# Fitting a nanobody to a mixed hydrophobic and acidic site

A site that sets hydrophobic helical side chains beside an exposed strand and acidic loops poses a divided chemical problem. A binder must cover the nonpolar surface while accommodating the backbone and charges next to it. Here the site belonged to a putative Fe-S-cluster oxidoreductase from Archaeoglobales, and the binder was a 118-residue nanobody. All structures and binding effects described here were computed, and none was measured.

Target sequence: MRIDCRIDGEFCGKCCYETEMPLSKSDIERITSLGYNESEFAVEVNGVKQLRNVDGRCFFLEDNICTIYPYRPEGCRIYPFIYDEERDRIIVDEICPKKDEIERSISHEEIKKIFNRLIRLIKEIYG

Starting nanobody: QVQLVESGGGLVQPGGSLRLSCVASGFTLSYYSMNWFRQAPGKEREFVAGVSSSGSSTYYADSVKGRFTVSRDDAKNTVYLQMNSLKPEDTGVYYCKRDQSRFLKPLWGQGTQVTVSS

A model of the two together, with the target as the first chain:
């Protein structure tokens, strides 16, 4: 499913505020290949590398647009889907303004693919 | 089964003390910052106190500073809220919350009732 993150013709950018998006090794390699130094865009917290914030927003966020959108971390590609551990399923994050639209349009097959993708990413980063 | 279970609430007189516990199961507490919130009837949940994953930083709402102390015991997978000098306005249901991992739905406990009344 391809999610349109525009509201009134402008990118929302809401998920990029106070972003603590964990990064896989593959994420870091992909971004460094664009010419960035890891120390510019990542910090390590409790043994996990995550996106750096500058003034409360993601390092890559400019004018509510991700400047590396095609190369963004895997977690950012999966977002707004998050894992509900209590029910063992994915859900759409409540802060996403497109939550209802996404929930109405997503197929069971898409949910299954996203679930597998997210669980794999979680294991890659934490496991 | 991941969950948070609060306990230690009850009825107490103004000026009294309570110690709340929040026991985590199904996950390792030490990876997460933990917060306490409370909710009075007819009001939204409000932040009360929080403790960083390392335990080195604690945070408090202005209304409870100097009276409440948050702490953690990661070996017991437990977070505590020591509440002293309780006032009637502290009445409400107290919830612990695991700070959100970017990949996870926020995890809340079921709450424990605190009533401060003579």
């Amino acid at each position: 499913m391809r999610i349109d993150c525009r509201i009134d013709g402008e990118f929302c950018g809401k998920c990029c505020y106070e972003t603590e998006m964990p990064l896989s090794k593959s994420d870091i390699e992909r971004i460094t290949s664009l010419g960035y130094n890891e120390s510019e865009f990542a910090v390590e917290v409790n043994g996990v590398k995550q996106l750096r914030n500058v003034d409360g927003r993601c390092f890559f966020l400019e004018d509510n647009i991700c400047t590396i959108y095609p190369y963004r971390p895997e977690g950012c590609r999966i977002y707004p889907f998050i894992y509900d551990e209590e029910r063992d399923r994915i859900i759409v994050d409540e802060i996403c303004p497109k939550k209802d639209e996404i929930e109405r349009s997503i197929s069971h097959e898409e949910i299954k693919k996203i679930f597998n993708r997210l669980i794999r990413l979680i294991k890659e980063i934490y496991g | 089964q991941v969950q948070l279970v609060e306990s230690g609430g009850g009825l107490v007189q103004p000026g009294g003390s309570l110690r709340l516990s929040c026991v985590a199961s199904g996950f390792t507490l030490s990876y997460y910052s933990m917060n306490w919130f409370r909710q009075a009837p007819g009001k939204e949940r409000e932040f009360v106190a929080g403790v960083s994953s390392s335990g080195s930083s604690t945070y408090y709402a202005d209304s409870v500073k100097g009276r409440f102390t948050v702490s953690r015991d990661d070996a017991k997978n437990t977070v505590y809220l020591q509440m002293n000098s309780l006032k009637p306005e502290d009445t409400g249901v107290y919830y612990c919350k695991r700070d959100q991992s970017r990949f996870l739905k926020p995890l809340w406990g079921q709450g424990t009732q605190v009533t401060v009344s003579s």

Residues are numbered sequentially along each chain, not by an antibody scheme. In the starting model, CDR3 supplied most of the interface. Binder F103 lay against the target's P22 and helical L118, L121, I122, I125 and Y126. Binder F103 and K105 formed backbone hydrogen bonds with target Y83, while binder R98 and K105 made salt bridges to target E85 and D84, respectively. Each variant was built on, and compared with, the best design so far, called the baseline.

## L107K

Variant L107K, assessed against the target, gave a large predicted loss in affinity. In CDR3, L107 had rested against target E86. Although lysine might seem a natural partner for glutamate, the complex could no longer be modelled reliably, so nearby opposite charge was evidently not enough. The baseline stood.

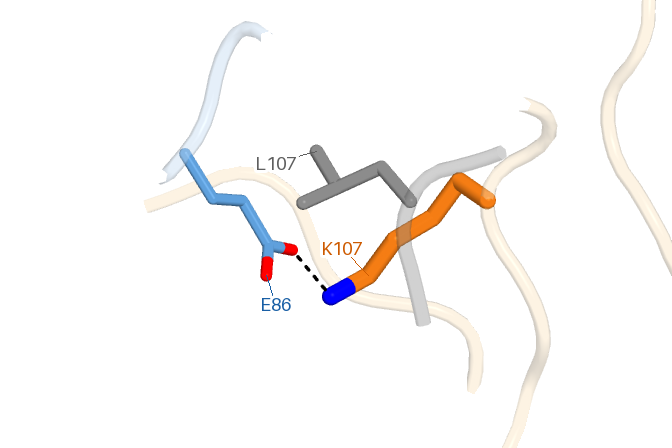
L107K beside target E86, with the old side chain gray, the new one orange and target residues blue. Dashes in these pictures mark polar contacts in a single prediction; a bond that most other predictions lack is treated as absent in the text.

## R102A+F103M+L104K

For R102A+F103M+L104K, the prediction was better binding. Within CDR3, A102 gave up the arginine's contacts with target C15 and E20 but still touched M21. M103 lost target M21 and G75 while keeping P22, the helix and the backbone bond to Y83. K104 added a salt bridge to target E85 and reached I122. A flexible methionine and an extra charge pair may both have suited the site, but their effects were not separated. This variant became the baseline.

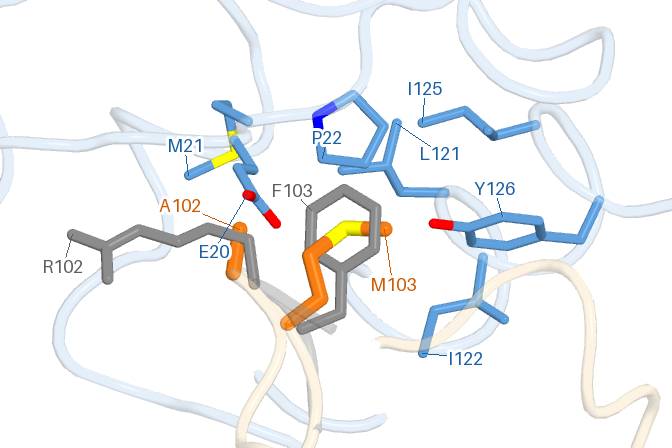
F103M and R102A with target E20, M21, P22, L121, I122, I125 and Y126.

## S30T

The predicted effect of S30T was weaker binding. With either residue, this CDR1 position made a backbone hydrogen bond to target N46, so the contacts did not explain the loss. Serine was retained.

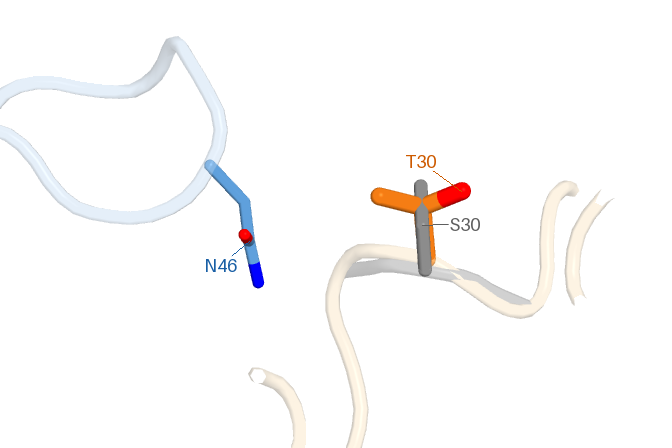
S30T beside target N46.

## Y31V+K104M+K105V

Had the binder adopted Y31V+K104M+K105V, the expected result would have been a loss of binding. In CDR1, valine only grazed target N46, whereas tyrosine had covered V48 and Y126. M104 and V105 made nonpolar contacts but gave up the salt bridges to target E85 and D84. Binder S101 gained contacts, while S30, S53 and Q100 lost hydrogen bonds. The new packing apparently did not repay these losses, and the baseline stood.

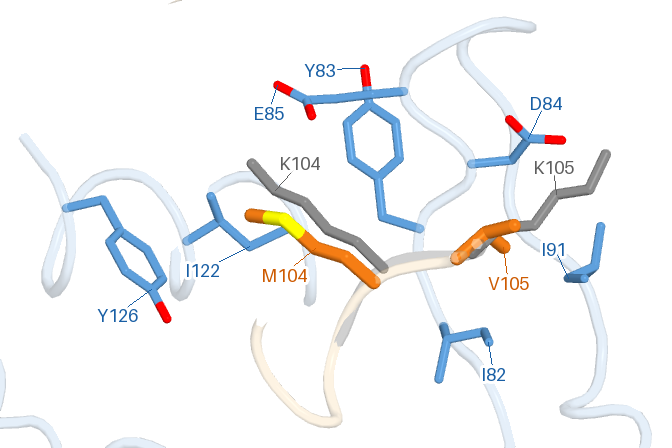
K105V and K104M with target I82, Y83, D84, E85, I91, I122 and Y126.

## R98Y+K104F+K105M

With R98Y+K104F+K105M, predicted affinity fell far below the baseline. These changes removed the CDR3 side chains that had formed salt bridges with target E85 and D84, and no dependable binding arrangement emerged. Leaving the acidic patch without partners was a plausible cause. The changes were discarded.

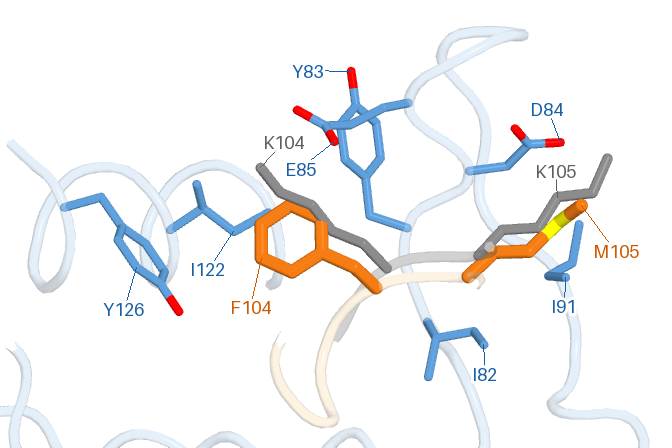
K105M and K104F with target I82, Y83, D84, E85, I91, I122 and Y126.

## R98L

The R98L variant's computed affinity decreased sharply. Leucine could not reproduce the arginine's salt bridge to target E85, and the binder's placement became uncertain even with both CDR3 lysines present. This single change suggested that R98 mattered in its own right, through that bridge or by supporting the loop. Arginine stayed.

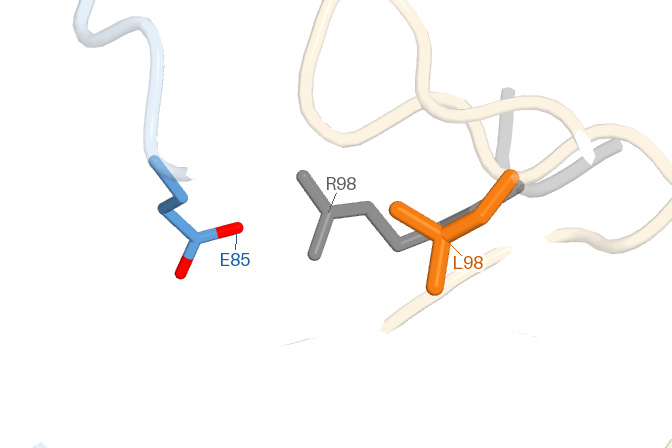
R98L, laid onto the earlier design's pose, beside target E85.

## P106T

Variant P106T showed a large loss in modelled affinity. This CDR3 proline had only brushed target E86, yet its replacement left no trustworthy complex. Because proline restricts the backbone, it may have held the neighbouring residues in their binding shape. It was kept.

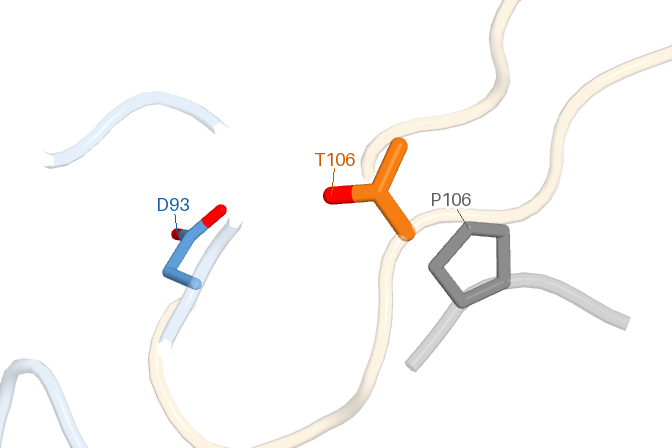
P106T with target D93.

## Y31K+Q100M+L107I

In short, Y31K+Q100M+L107I was predicted to bind less well. K31 exchanged the tyrosine's packing against target V48 and Y126 for a hydrogen bond to the Y126 backbone. In CDR3, M100 lost the glutamine's contact with target I82 and hydrogen bond to D93, while I107 still met E86. Bonds to target N46 were also rearranged. The losses at positions 31 and 100 were plausible causes, though neither was isolated. The baseline stood.

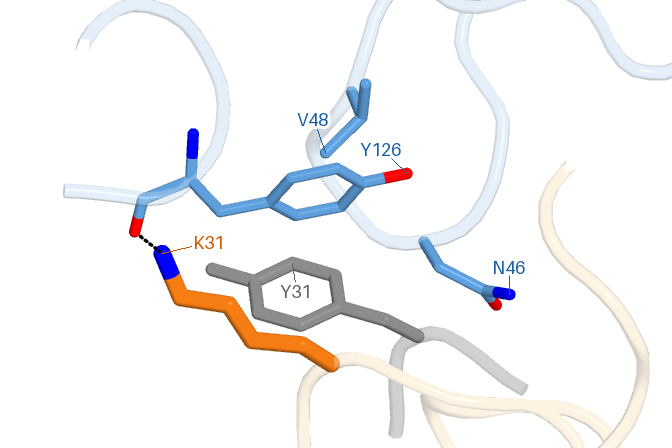
Y31K with target N46, V48 and Y126.

## S33H

S33H was predicted to strengthen binding. The CDR1 serine had made no persistent contact, whereas histidine lay against target E20 and formed a hydrogen bond with it. The longer side chain apparently spanned a gap, bringing a hydrogen-bond donor to the carboxylate. S33H entered the baseline.

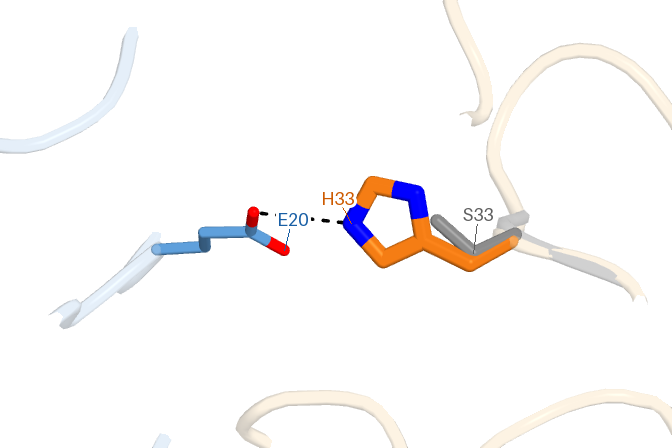
S33H beside target E20.

## K104L

Taking on K104L was expected to cost the binder much of its affinity. Lysine had touched target I122 and formed a salt bridge with E85; with leucine, no convincing complex was found. Losing that bridge may have mattered in this background, although the starting design had accommodated leucine here. The baseline was unchanged.

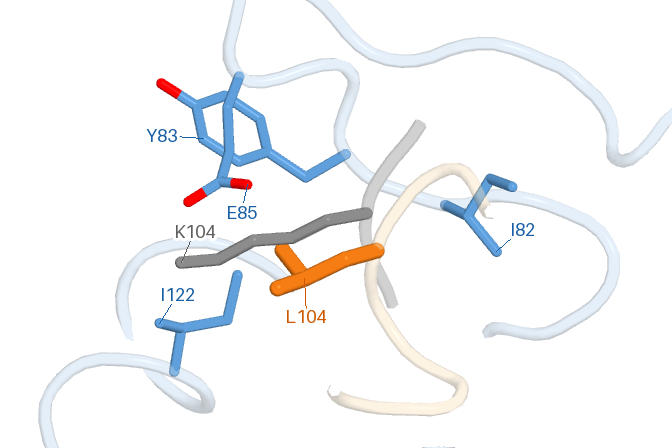
K104L with target I82, Y83, E85 and I122.

## Y32F+K104L+L107I

With Y32F+K104L+L107I, computed affinity rose above the baseline. L104 now rested against target Y83 and E85, I107 preserved the contact with E86, and CDR1 position 32 had no lasting target contact before or after. Since K104L alone had fared badly, one or both accompanying changes apparently altered its effect, perhaps through loop packing, though the contacts did not show how. The lysine's salt bridge was thus dispensable in this setting. All three changes were carried forward.

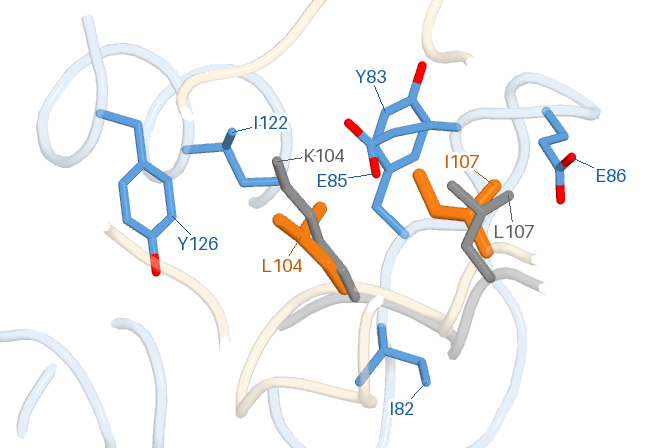
K104L and L107I with target I82, Y83, E85, E86, I122 and Y126.

## H33L+S54N+M103F

The predicted affinity of H33L+S54N+M103F dropped steeply. L33 lost the hydrogen bond and packing with target E20, and N54 in CDR2 lost a faint contact with N46. F103 regained target M21 and G75 but no longer reached Y126, while binder Q100 and I107 parted from target I82 and E86. Removing the histidine probably contributed, given its earlier benefit, but the other changes could not be cleared. The baseline stood.

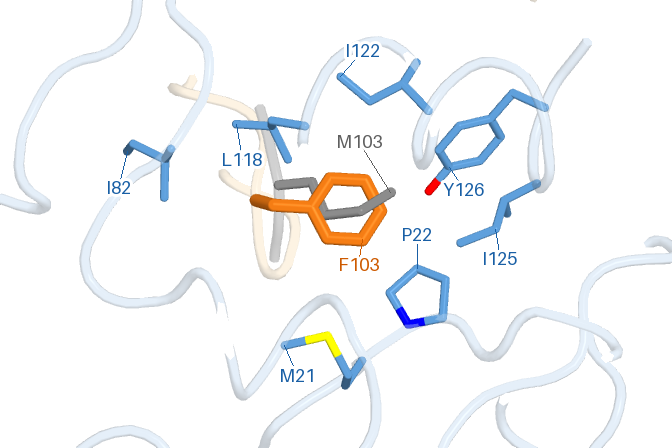
M103F with target M21, P22, I82, L118, I122, I125 and Y126.

## Y31L+Q100D+I107V

Variant Y31L+Q100D+I107V suffered a large predicted loss in affinity. Its position on the target was unresolved, so only the old contacts could be read. The changes removed the ring against target V48 and Y126, shortened the side chain at E86, and replaced the hydrogen-bond partner of D93 with a carboxylate. Repulsion between the aspartates was one possible cause. None of the changes was kept.

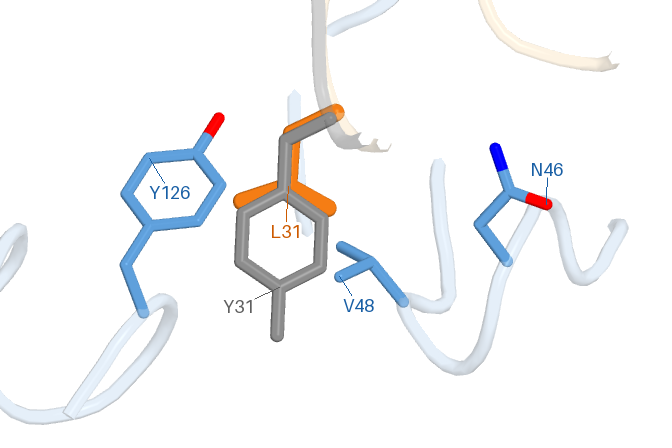
Y31L, laid onto the earlier design's pose, with target N46, V48 and Y126.

## D99E

For D99E, the prediction was essentially unchanged binding. Neither acid at this CDR3 position engaged the target consistently, which fitted the small consequence of lengthening the side chain. The baseline kept aspartate.

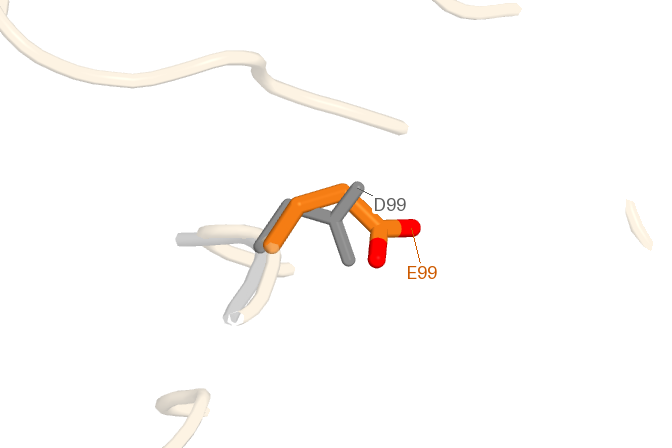
D99E, with no target residue close enough to be drawn.

## Y31P+S54Q+K105R

The modelled effect of Y31P+S54Q+K105R was to weaken binding. P31 still touched target Y126 but lost V48, and Q54 reached V45. R105 preserved the backbone bond to target Y83 and the salt bridge to D84. Although binder S30 and F32 gained contacts, losing the tyrosine may have outweighed them; the changes were not tested separately. The baseline stood.

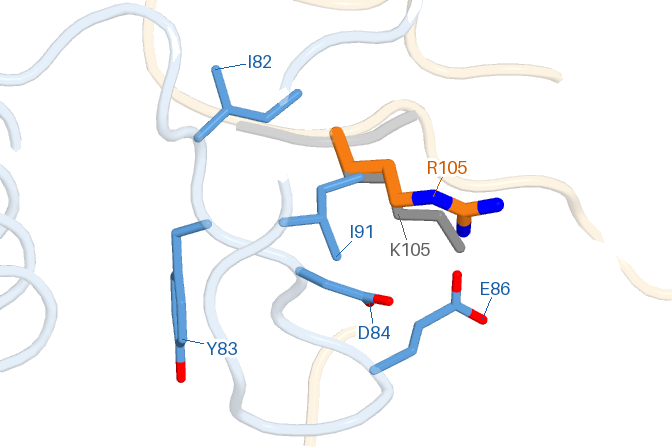
K105R with target I82, Y83, D84, E86 and I91.

## The final design

The best design came from the Y32F+K104L+L107I variant. It differed from the start by Y32F+S33H+R102A+F103M+L107I, position 104 having returned to leucine. Its predicted binding was far better than the starting design's, and its interface was modelled with confidence.

Final nanobody: QVQLVESGGGLVQPGGSLRLSCVASGFTLSYFHMNWFRQAPGKEREFVAGVSSSGSSTYYADSVKGRFTVSRDDAKNTVYLQMNSLKPEDTGVYYCKRDQSAMLKPIWGQGTQVTVSS

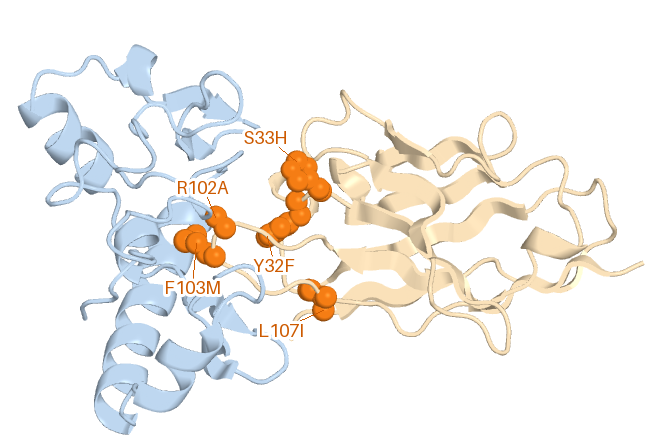
The final complex, with the target pale blue, the binder pale orange and side chains that differ from the start as orange spheres.

## What the predictions favored

The predictions favored a CDR3 that placed a hydrophobic side chain at position 103, methionine in the best design, against the target's helix and P22, with the backbone at 103 and 105 bonded to target Y83. Around this core, they favored binder R98 for target E85, a positive residue at 105 for D84, and glutamine at 100 for D93. Proline was preferred at 106, and leucine or isoleucine at 107. Alanine sufficed at 102, while the choice of lysine or leucine at 104 depended on the surrounding sequence.

In CDR1, the models favored histidine at 33 for target E20, serine at 30 beside N46, and tyrosine at 31 across V48 and Y126. Every replacement of that tyrosine fared worse, though always alongside other changes. The results argued against removing binder R98 or P106, putting lysine at 107, or setting an acid opposite target D93, and against assuming that a change would behave alike in every background.